A tyrosine on a loop of DndE, the DNA sulfur modification protein from Bacillota, stood out in an otherwise largely helical binding site, where it met both the second and third helices of a 63-residue minibinder.

Target sequence: MRVVFRLKTSKKTEQIFKELESRTHLKPFTLVKHAIAWSVKEDTSVADFKSDSLGLELNRQTITGDYDIYFKVLIEQVENRQINEDDYFPFFVKAHIDRGALILLDMYNHAGSLDRYIKQTLGVGDTV

Starting binder: MFNRKKVVKKALKKAKKKVKNPELRKLLDKMEKKLDEKGVDIDKDDDFLGKFIAIYLPLMDKI

A model of the two together, with the target as the first chain:
Amino acid sequence: MRVVFRLKTSKKTEQIFKELESRTHLKPFTLVKHAIAWSVKEDTSVADFKSDSLGLELNRQTITGDYDIYFKVLIEQVENRQINEDDYFPFFVKAHIDRGALILLDMYNHAGSLDRYIKQTLGVGDTV
Amino acid sequence: MFNRKKVVKKALKKAKKKVKNPELRKLLDKMEKKLDEKGVDIDKDDDFLGKFIAIYLPLMDKI
């Protein structure tokens, strides 16, 4: 293996993940998956999303693990095209993480607790 | 009392009804099987929850 794939999040994403980890005890490898999920749910391309790369360094195994193929399928659906590997990681994955972290923070703050966040997210409680 | 396993299992069944992608269907079947395994404490497996939510959220709007 010549390369371990890594990306750096934005500084804002790093700050968001530190805050959420403190409040929920969820680790960055879990929070990053929540962030991607919320970004993909927006159903709008991240092609024009801009963010710095001064934040948390994560490798591909930490971000997606064995689910990498499934995340690529989901991201290609949102972007409405096939995405080659060099663009998929790190560029599209990073952009979805950074946009998603913003949404995740808002969703958690709206819910007010981890249990309420899970209920709201999985559709078993009252809708907003 | 909030029960994550019950909530996740209900949401998983909803997602299985909507998914058409065979690889995603296989994944959902694996997750459901793991949810039912003896000795697995889903309430303490935060990575399982993160993986499920990442698949679930997009499915509920696009499928």
């Amino acid at each position: 293996m010549r390369v371990v794939f890594r990306l750096k999040t934005s500084k804002k994403t790093e700050q968001i993940f530190k805050e959420l980890e403190s409040r929920t005890h969820l680790k960055p490898f879990t929070l990053v998956k929540h962030a991607i999920a919320w970004s993909v749910k927006e159903d709008t391309s991240v092609a024009d999303f801009k963010s710095d790369s001064l934040g948390l360094e994560l490798n591909r195994q930490t971000i997606t693990g064995d689910y990498d193929i499934y995340f690529k399928v989901l991201i290609e659906q949102v972007e409405n095209r096939q995405i080659n590997e060099d663009d998929y990681f790190p560029f599209f994955v990073k952009a979805h993480i950074d946009r998603g972290a913003l949404i995740l923070l808002d969703m958690y703050n709206h819910a007010g607790s981890l249990d309420r966040y899970i209920k709201q997210t999985l559709g078993v409680g009252d809708t907003v | 009392m909030f029960n994550r396993k019950k909530v996740v299992k209900k949401a998983l069944k909803k997602a299985k009804k909507k998914v058409k992608n065979p690889e995603l269907r296989k994944l959902l079947d694996k997750m459901e099987k793991k949810l039912d395994e003896k000795g697995v404490d889903i309430d303490k497996d935060d990575d399982f929850l993160g993986k499920f939510i990442a698949i679930y959220l997009p499915l509920m709007d696009k499928i």

This residue, target Tyr67, lay near Tyr70 and Leu74, while the binder's third helix also reached target Lys33, Lys41 and Leu122. All structures and binding effects were computed and would need confirming by experiment. Each design was compared with its parent, the best design up to that point.

E23F+L24F was predicted to improve binding and became the parent. In the second helix, Glu23 had only grazed target Tyr70, and Leu24 had rested against it. Both phenylalanines met that ring and target Val73, with Phe23 also reaching Ile69 and Phe24 reaching Leu74. The pair probably covered this nonpolar patch more fully, although their contributions were not separated.

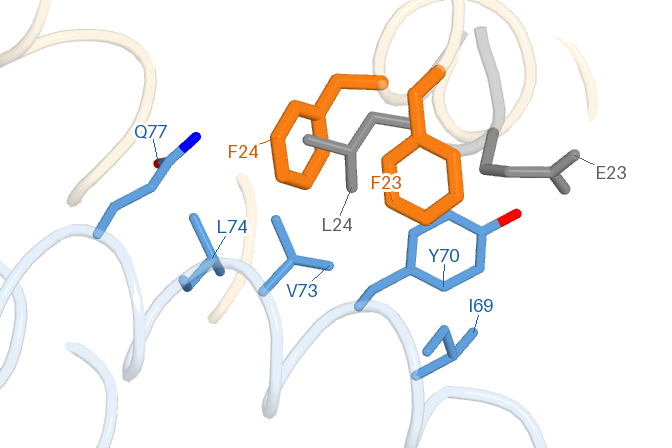
E23F+L24F beside target Ile69, Tyr70, Val73 and Leu74, with old side chains gray, new ones orange and target residues blue. The close-ups each come from a single predicted structure, whose polar contacts are dashed; only those that persist from model to model count as bonds in the text.

The G50S variant was thought to bind about as well as the parent, which was retained. Serine turned a glancing approach from the third helix into contact with target Lys33, but binder Asp47 lost touch with target Phe29.

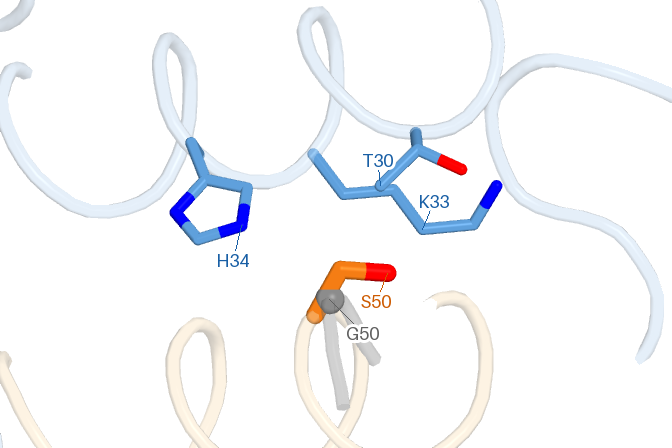
G50S near target Thr30, Lys33 and His34.

Modelling placed F2I+M31F+K51T above the parent, and all three mutations were carried forward. Ile2, in the N-terminal loop, kept the contacts with target Asp115, Ile118 and Lys119 and added a hydrogen bond from its backbone to Asp115. Phe31 and Thr51 both stayed against target Tyr67, but position 51 no longer met target Lys33. Removing a positive charge beside that lysine may have helped, though no mutation could be credited alone.

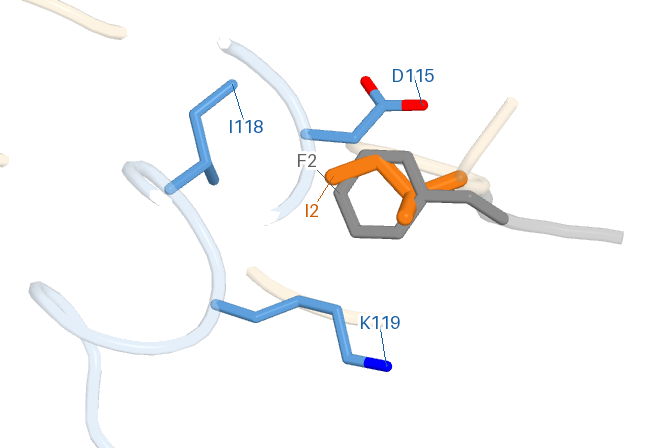
F2I beside target Asp115, Ile118 and Lys119.

For D46V+Y56S+K62N, predicted affinity was compromised. Val46 added contact with target His25, but Ser56 lost the tyrosine's hydrogen bond to the backbone of target Leu122 and most of its packing there. Near the C-terminus, Asn62 gave up a salt bridge to target Asp43. These losses plausibly outweighed the gain.

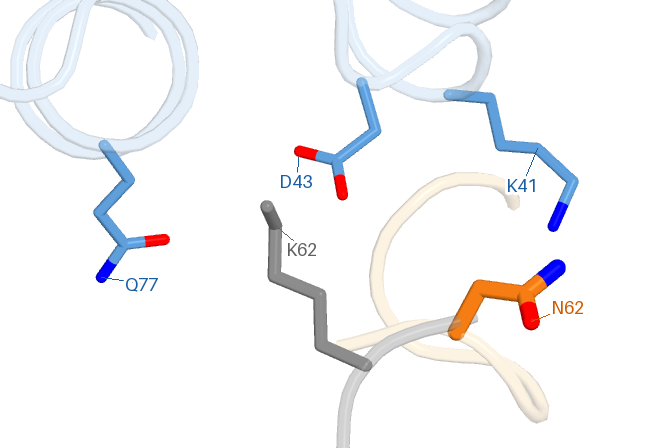
K62N near target Lys41, Asp43 and Gln77.

Computed affinity fell sharply after D47G+L57R, both in the third helix. Glycine removed the salt bridge to target Lys33. Leu57 had nestled among target Ala37, Trp38, Lys41 and Thr121, whereas arginine kept only Thr121, hydrogen bonding to its backbone. A positive charge probably suited this partly nonpolar, lysine-flanked site poorly.

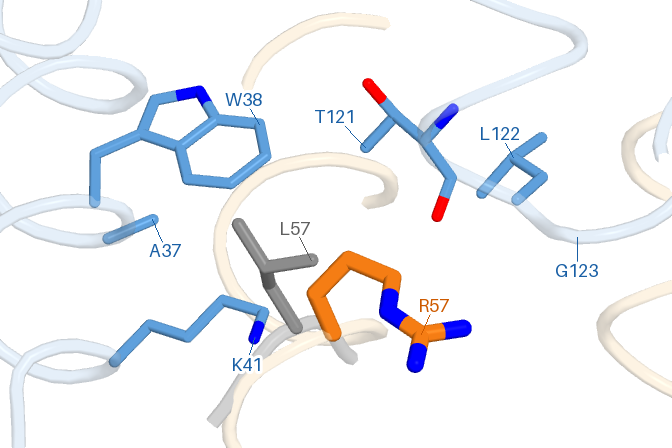
L57R with target Ala37, Trp38, Lys41 and Thr121.

F31M+D46E was expected to weaken binding. The restored methionine made no steady contact where Phe31 had met target Tyr67, while Glu46 still touched target Leu26 as aspartate had. This suggested, without proving, that the ring at position 31 mattered.

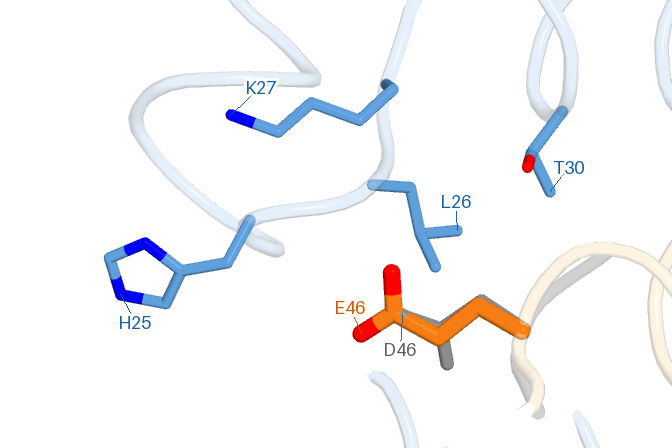
D46E near target His25, Leu26 and Lys27.

The F23V+F24V+I53Q variant was modelled as less able to bind. Val23 lost the target patch of Ile69, Tyr70 and Val73, and Val24 retained only Tyr70, presumably because valine was too short. Gln53 gained a hydrogen bond to target Thr121, but elsewhere the salt bridge to target Lys33 disappeared.

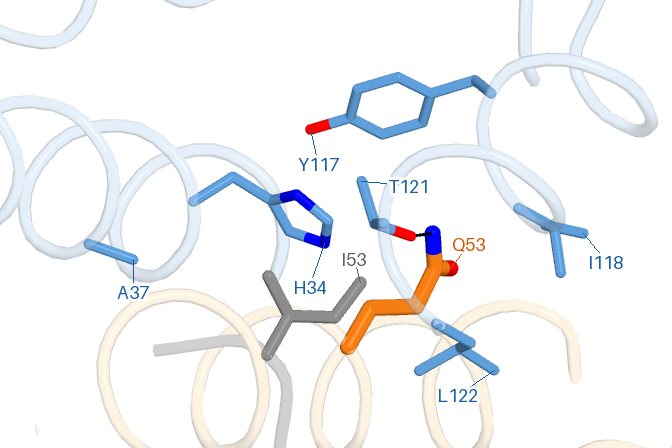
I53Q among target His34, Ile118, Thr121 and Leu122.

I55F ranked above the parent in predicted binding and was adopted. In the parent, this third-helix isoleucine had only brushed target Tyr70 and Leu74. Phenylalanine lay against both, as well as Tyr67 and Phe71, and binder Phe24 exchanged target Tyr70 for Gln77. Here the gain belonged to a single mutation, whose larger ring probably filled space within the target's aromatic cluster.

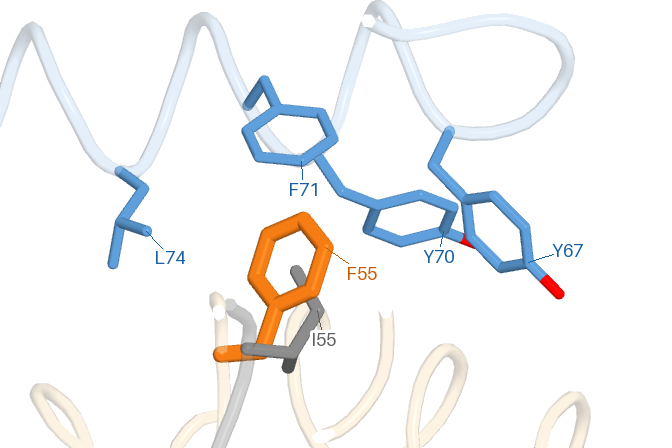
I55F among target Tyr67, Tyr70, Phe71 and Leu74.

With L27F+D47Y+Y56V, predicted affinity was severely compromised. The parent had used Leu27 against target Tyr67 and Tyr70, Asp47 for polar bonds to target Thr30 and Lys33, and Tyr56 against target Leu122. The variant could not be placed reliably on the target, so its new contacts and the cause of the drop remained uncertain.

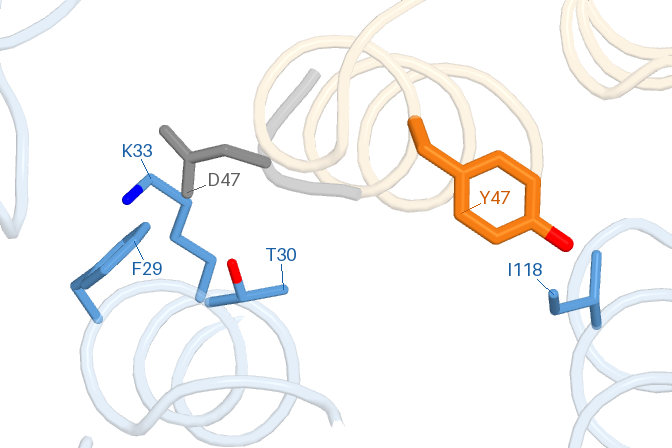
D47Y, laid onto the parent's pose, near target Phe29, Thr30 and Lys33.

Modelled affinity decreased steeply following F23P+D46N+P58A. Pro23 kept only a trace of contact with target Tyr70 and may also have disturbed the second helix. Asn46 stayed against target Leu26, while Ala58 held target Leu74 but lost the proline's contact with Val40. Reduced nonpolar coverage was a likely contributor.

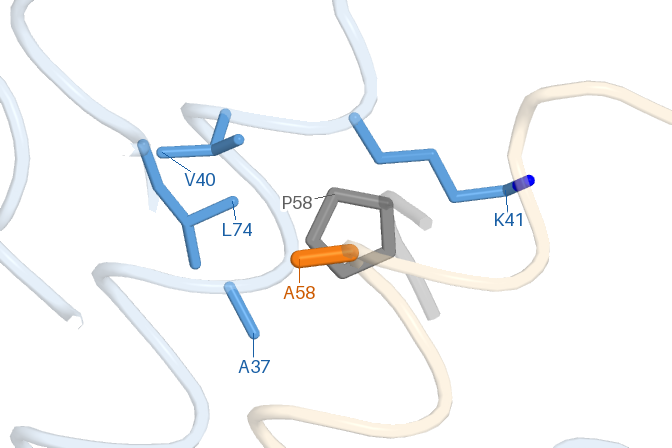
P58A near target Ala37, Val40 and Leu74.

Y56H was predicted to leave binding essentially unchanged, and the parent was kept. Histidine still lay against target Leu122 but lacked the hydrogen bond to its backbone. That bond therefore seemed dispensable, at least while a ring preserved the packing.

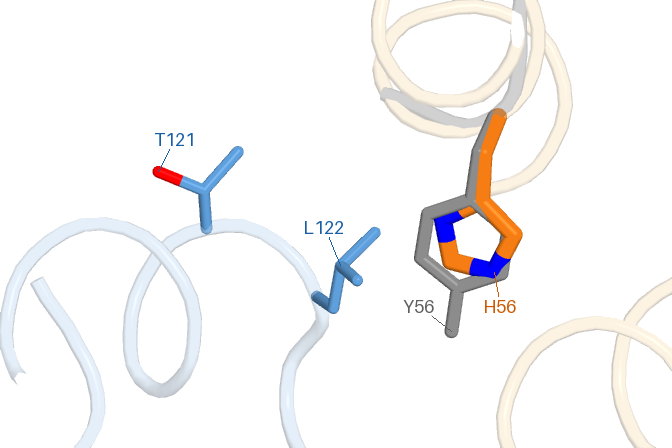
Y56H beside target Thr121 and Leu122.

The M1F+F23Y+L27F variant was expected to bind less well. Position 1 remained marginal, and Phe27 touched the same target tyrosines as leucine had. However, Tyr23 kept target Val73 while losing Ile69 and Tyr70, and binder Phe31 and Phe55 both left target Tyr67. The added hydroxyl, or crowding by Phe27, may have disturbed the fit.

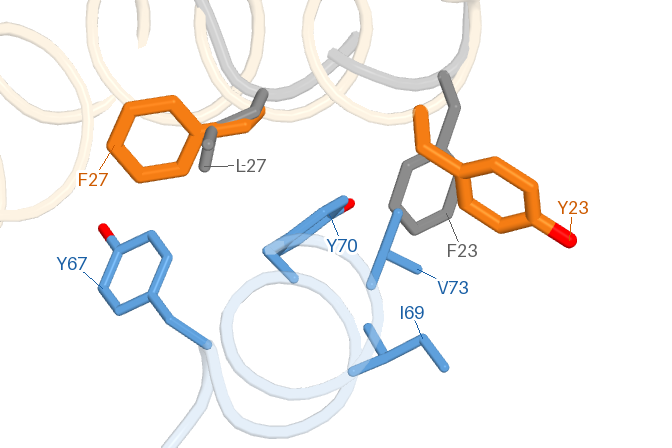
F23Y+L27F with target Tyr67, Ile69, Tyr70 and Val73.

The calculations put F23Y+A54Y far below the parent. Of its target neighbours, position 23 retained only Tyr70. Ala54 had touched target Phe71, whereas tyrosine also reached Lys33, Ile36, Ala37 and Leu74 and hydrogen bonded to the Phe71 backbone. Binder Asp47 meanwhile lost its hydrogen bond to target Thr30. The extra contacts may have reflected a bulky ring wedged into a tight space, although its effect was not isolated.

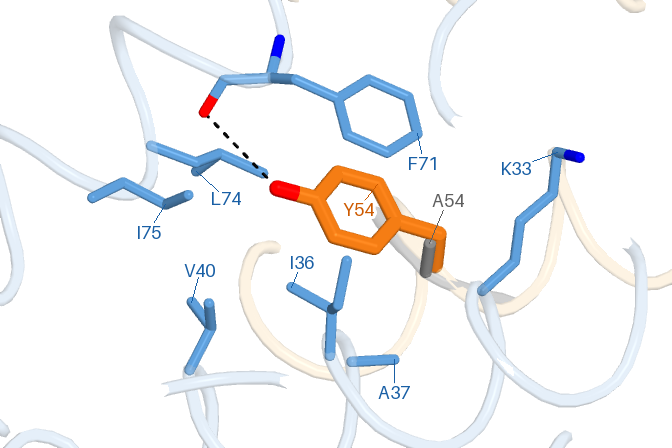
A54Y among target Lys33, Ile36, Ala37, Phe71 and Leu74.

For L57I, computed affinity was reduced. Isoleucine touched the same target residues as leucine, so the local contacts offered no explanation. Its branching near the backbone may have shifted the third helix, since binder Asp47 lost its bond to target Thr30 and binder Ile53 left target Thr121.

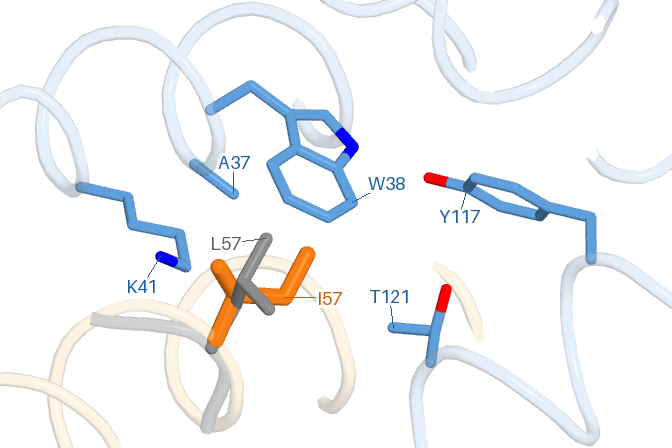
L57I with target Ala37, Trp38, Lys41 and Thr121.

Predicted affinity declined after K30D+T51N+P58I. Asn51 added contact with target Lys33, and Ile58 with target Ala37. However, the short Asp30 lost the contacts that lysine's long chain had made with target Tyr67 and Tyr70, and binder Phe23 and Phe24 slipped from target Ile69 and Val73, respectively. A looser second helix may have cancelled any benefit.

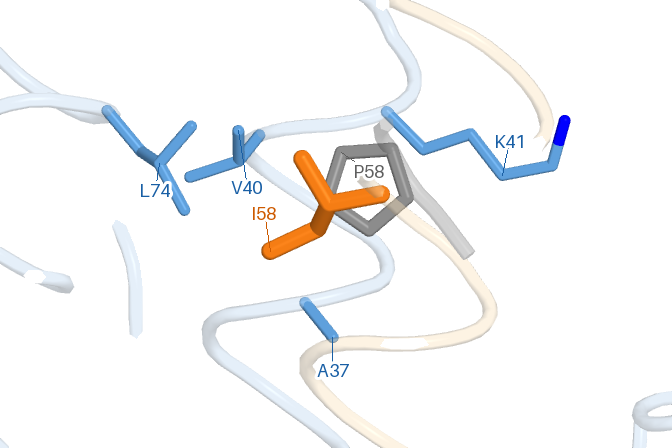
P58I near target Ala37, Val40 and Leu74.

R4E was predicted to compromise binding. In the first helix, arginine had only skimmed target Leu114 and Ile118, and glutamate skimmed Ile118, so packing explained little. Repulsion from target Asp115, with which Arg4 had paired in some other designs, was a possible cause.

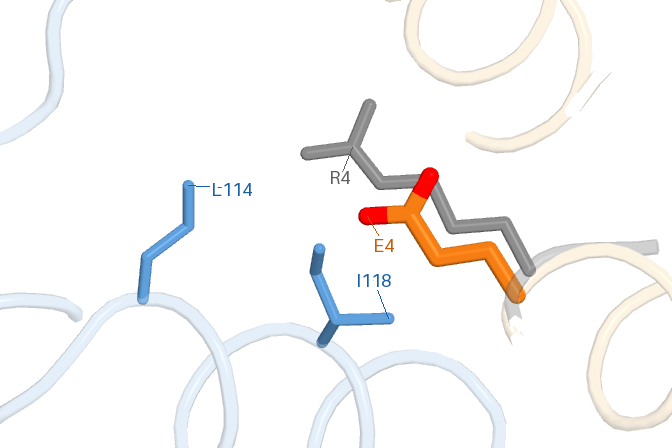
R4E near target Leu114 and Ile118.

The best design overall was thus the one obtained with I55F, carrying F2I+E23F+L24F+M31F+K51T+I55F. Its predicted binding was far better than that of the starting binder, and its interface was modelled with confidence.

Final binder: MINRKKVVKKALKKAKKKVKNPFFRKLLDKFEKKLDEKGVDIDKDDDFLGTFIAFYLPLMDKI

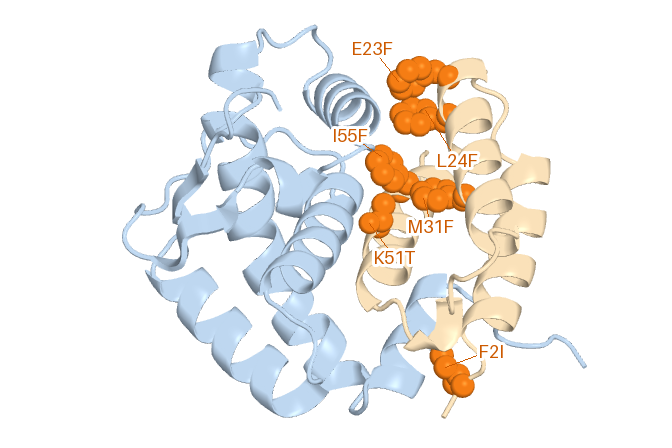
The final complex, with the target pale blue, the binder pale orange and side chains that differ from the start as orange spheres.

Taken together, the predictions favored broad nonpolar coverage of the target surface from Tyr67 to Leu74, supplied by phenylalanines at binder positions 23, 24, 31 and 55 and supported by Leu27 and Lys30. Only Phe55 was shown to help on its own. Along the binder's third helix, they favored leucine at 57 against target Trp38, aspartate at 47 beside target Lys33, a ring at 56 against target Leu122 and, less certainly, a small residue at 54 and proline at 58. Binder Ile2 near target Ile118 and the salt bridge from binder Asp61 to target Lys41 flanked this core. The clearest substitutions to avoid were isoleucine at 57 and glutamate at 4. Designs with several mutations also argued against valine, proline or tyrosine at 23, tyrosine at 54, arginine at 57 and loss of the acidic side chain at 47.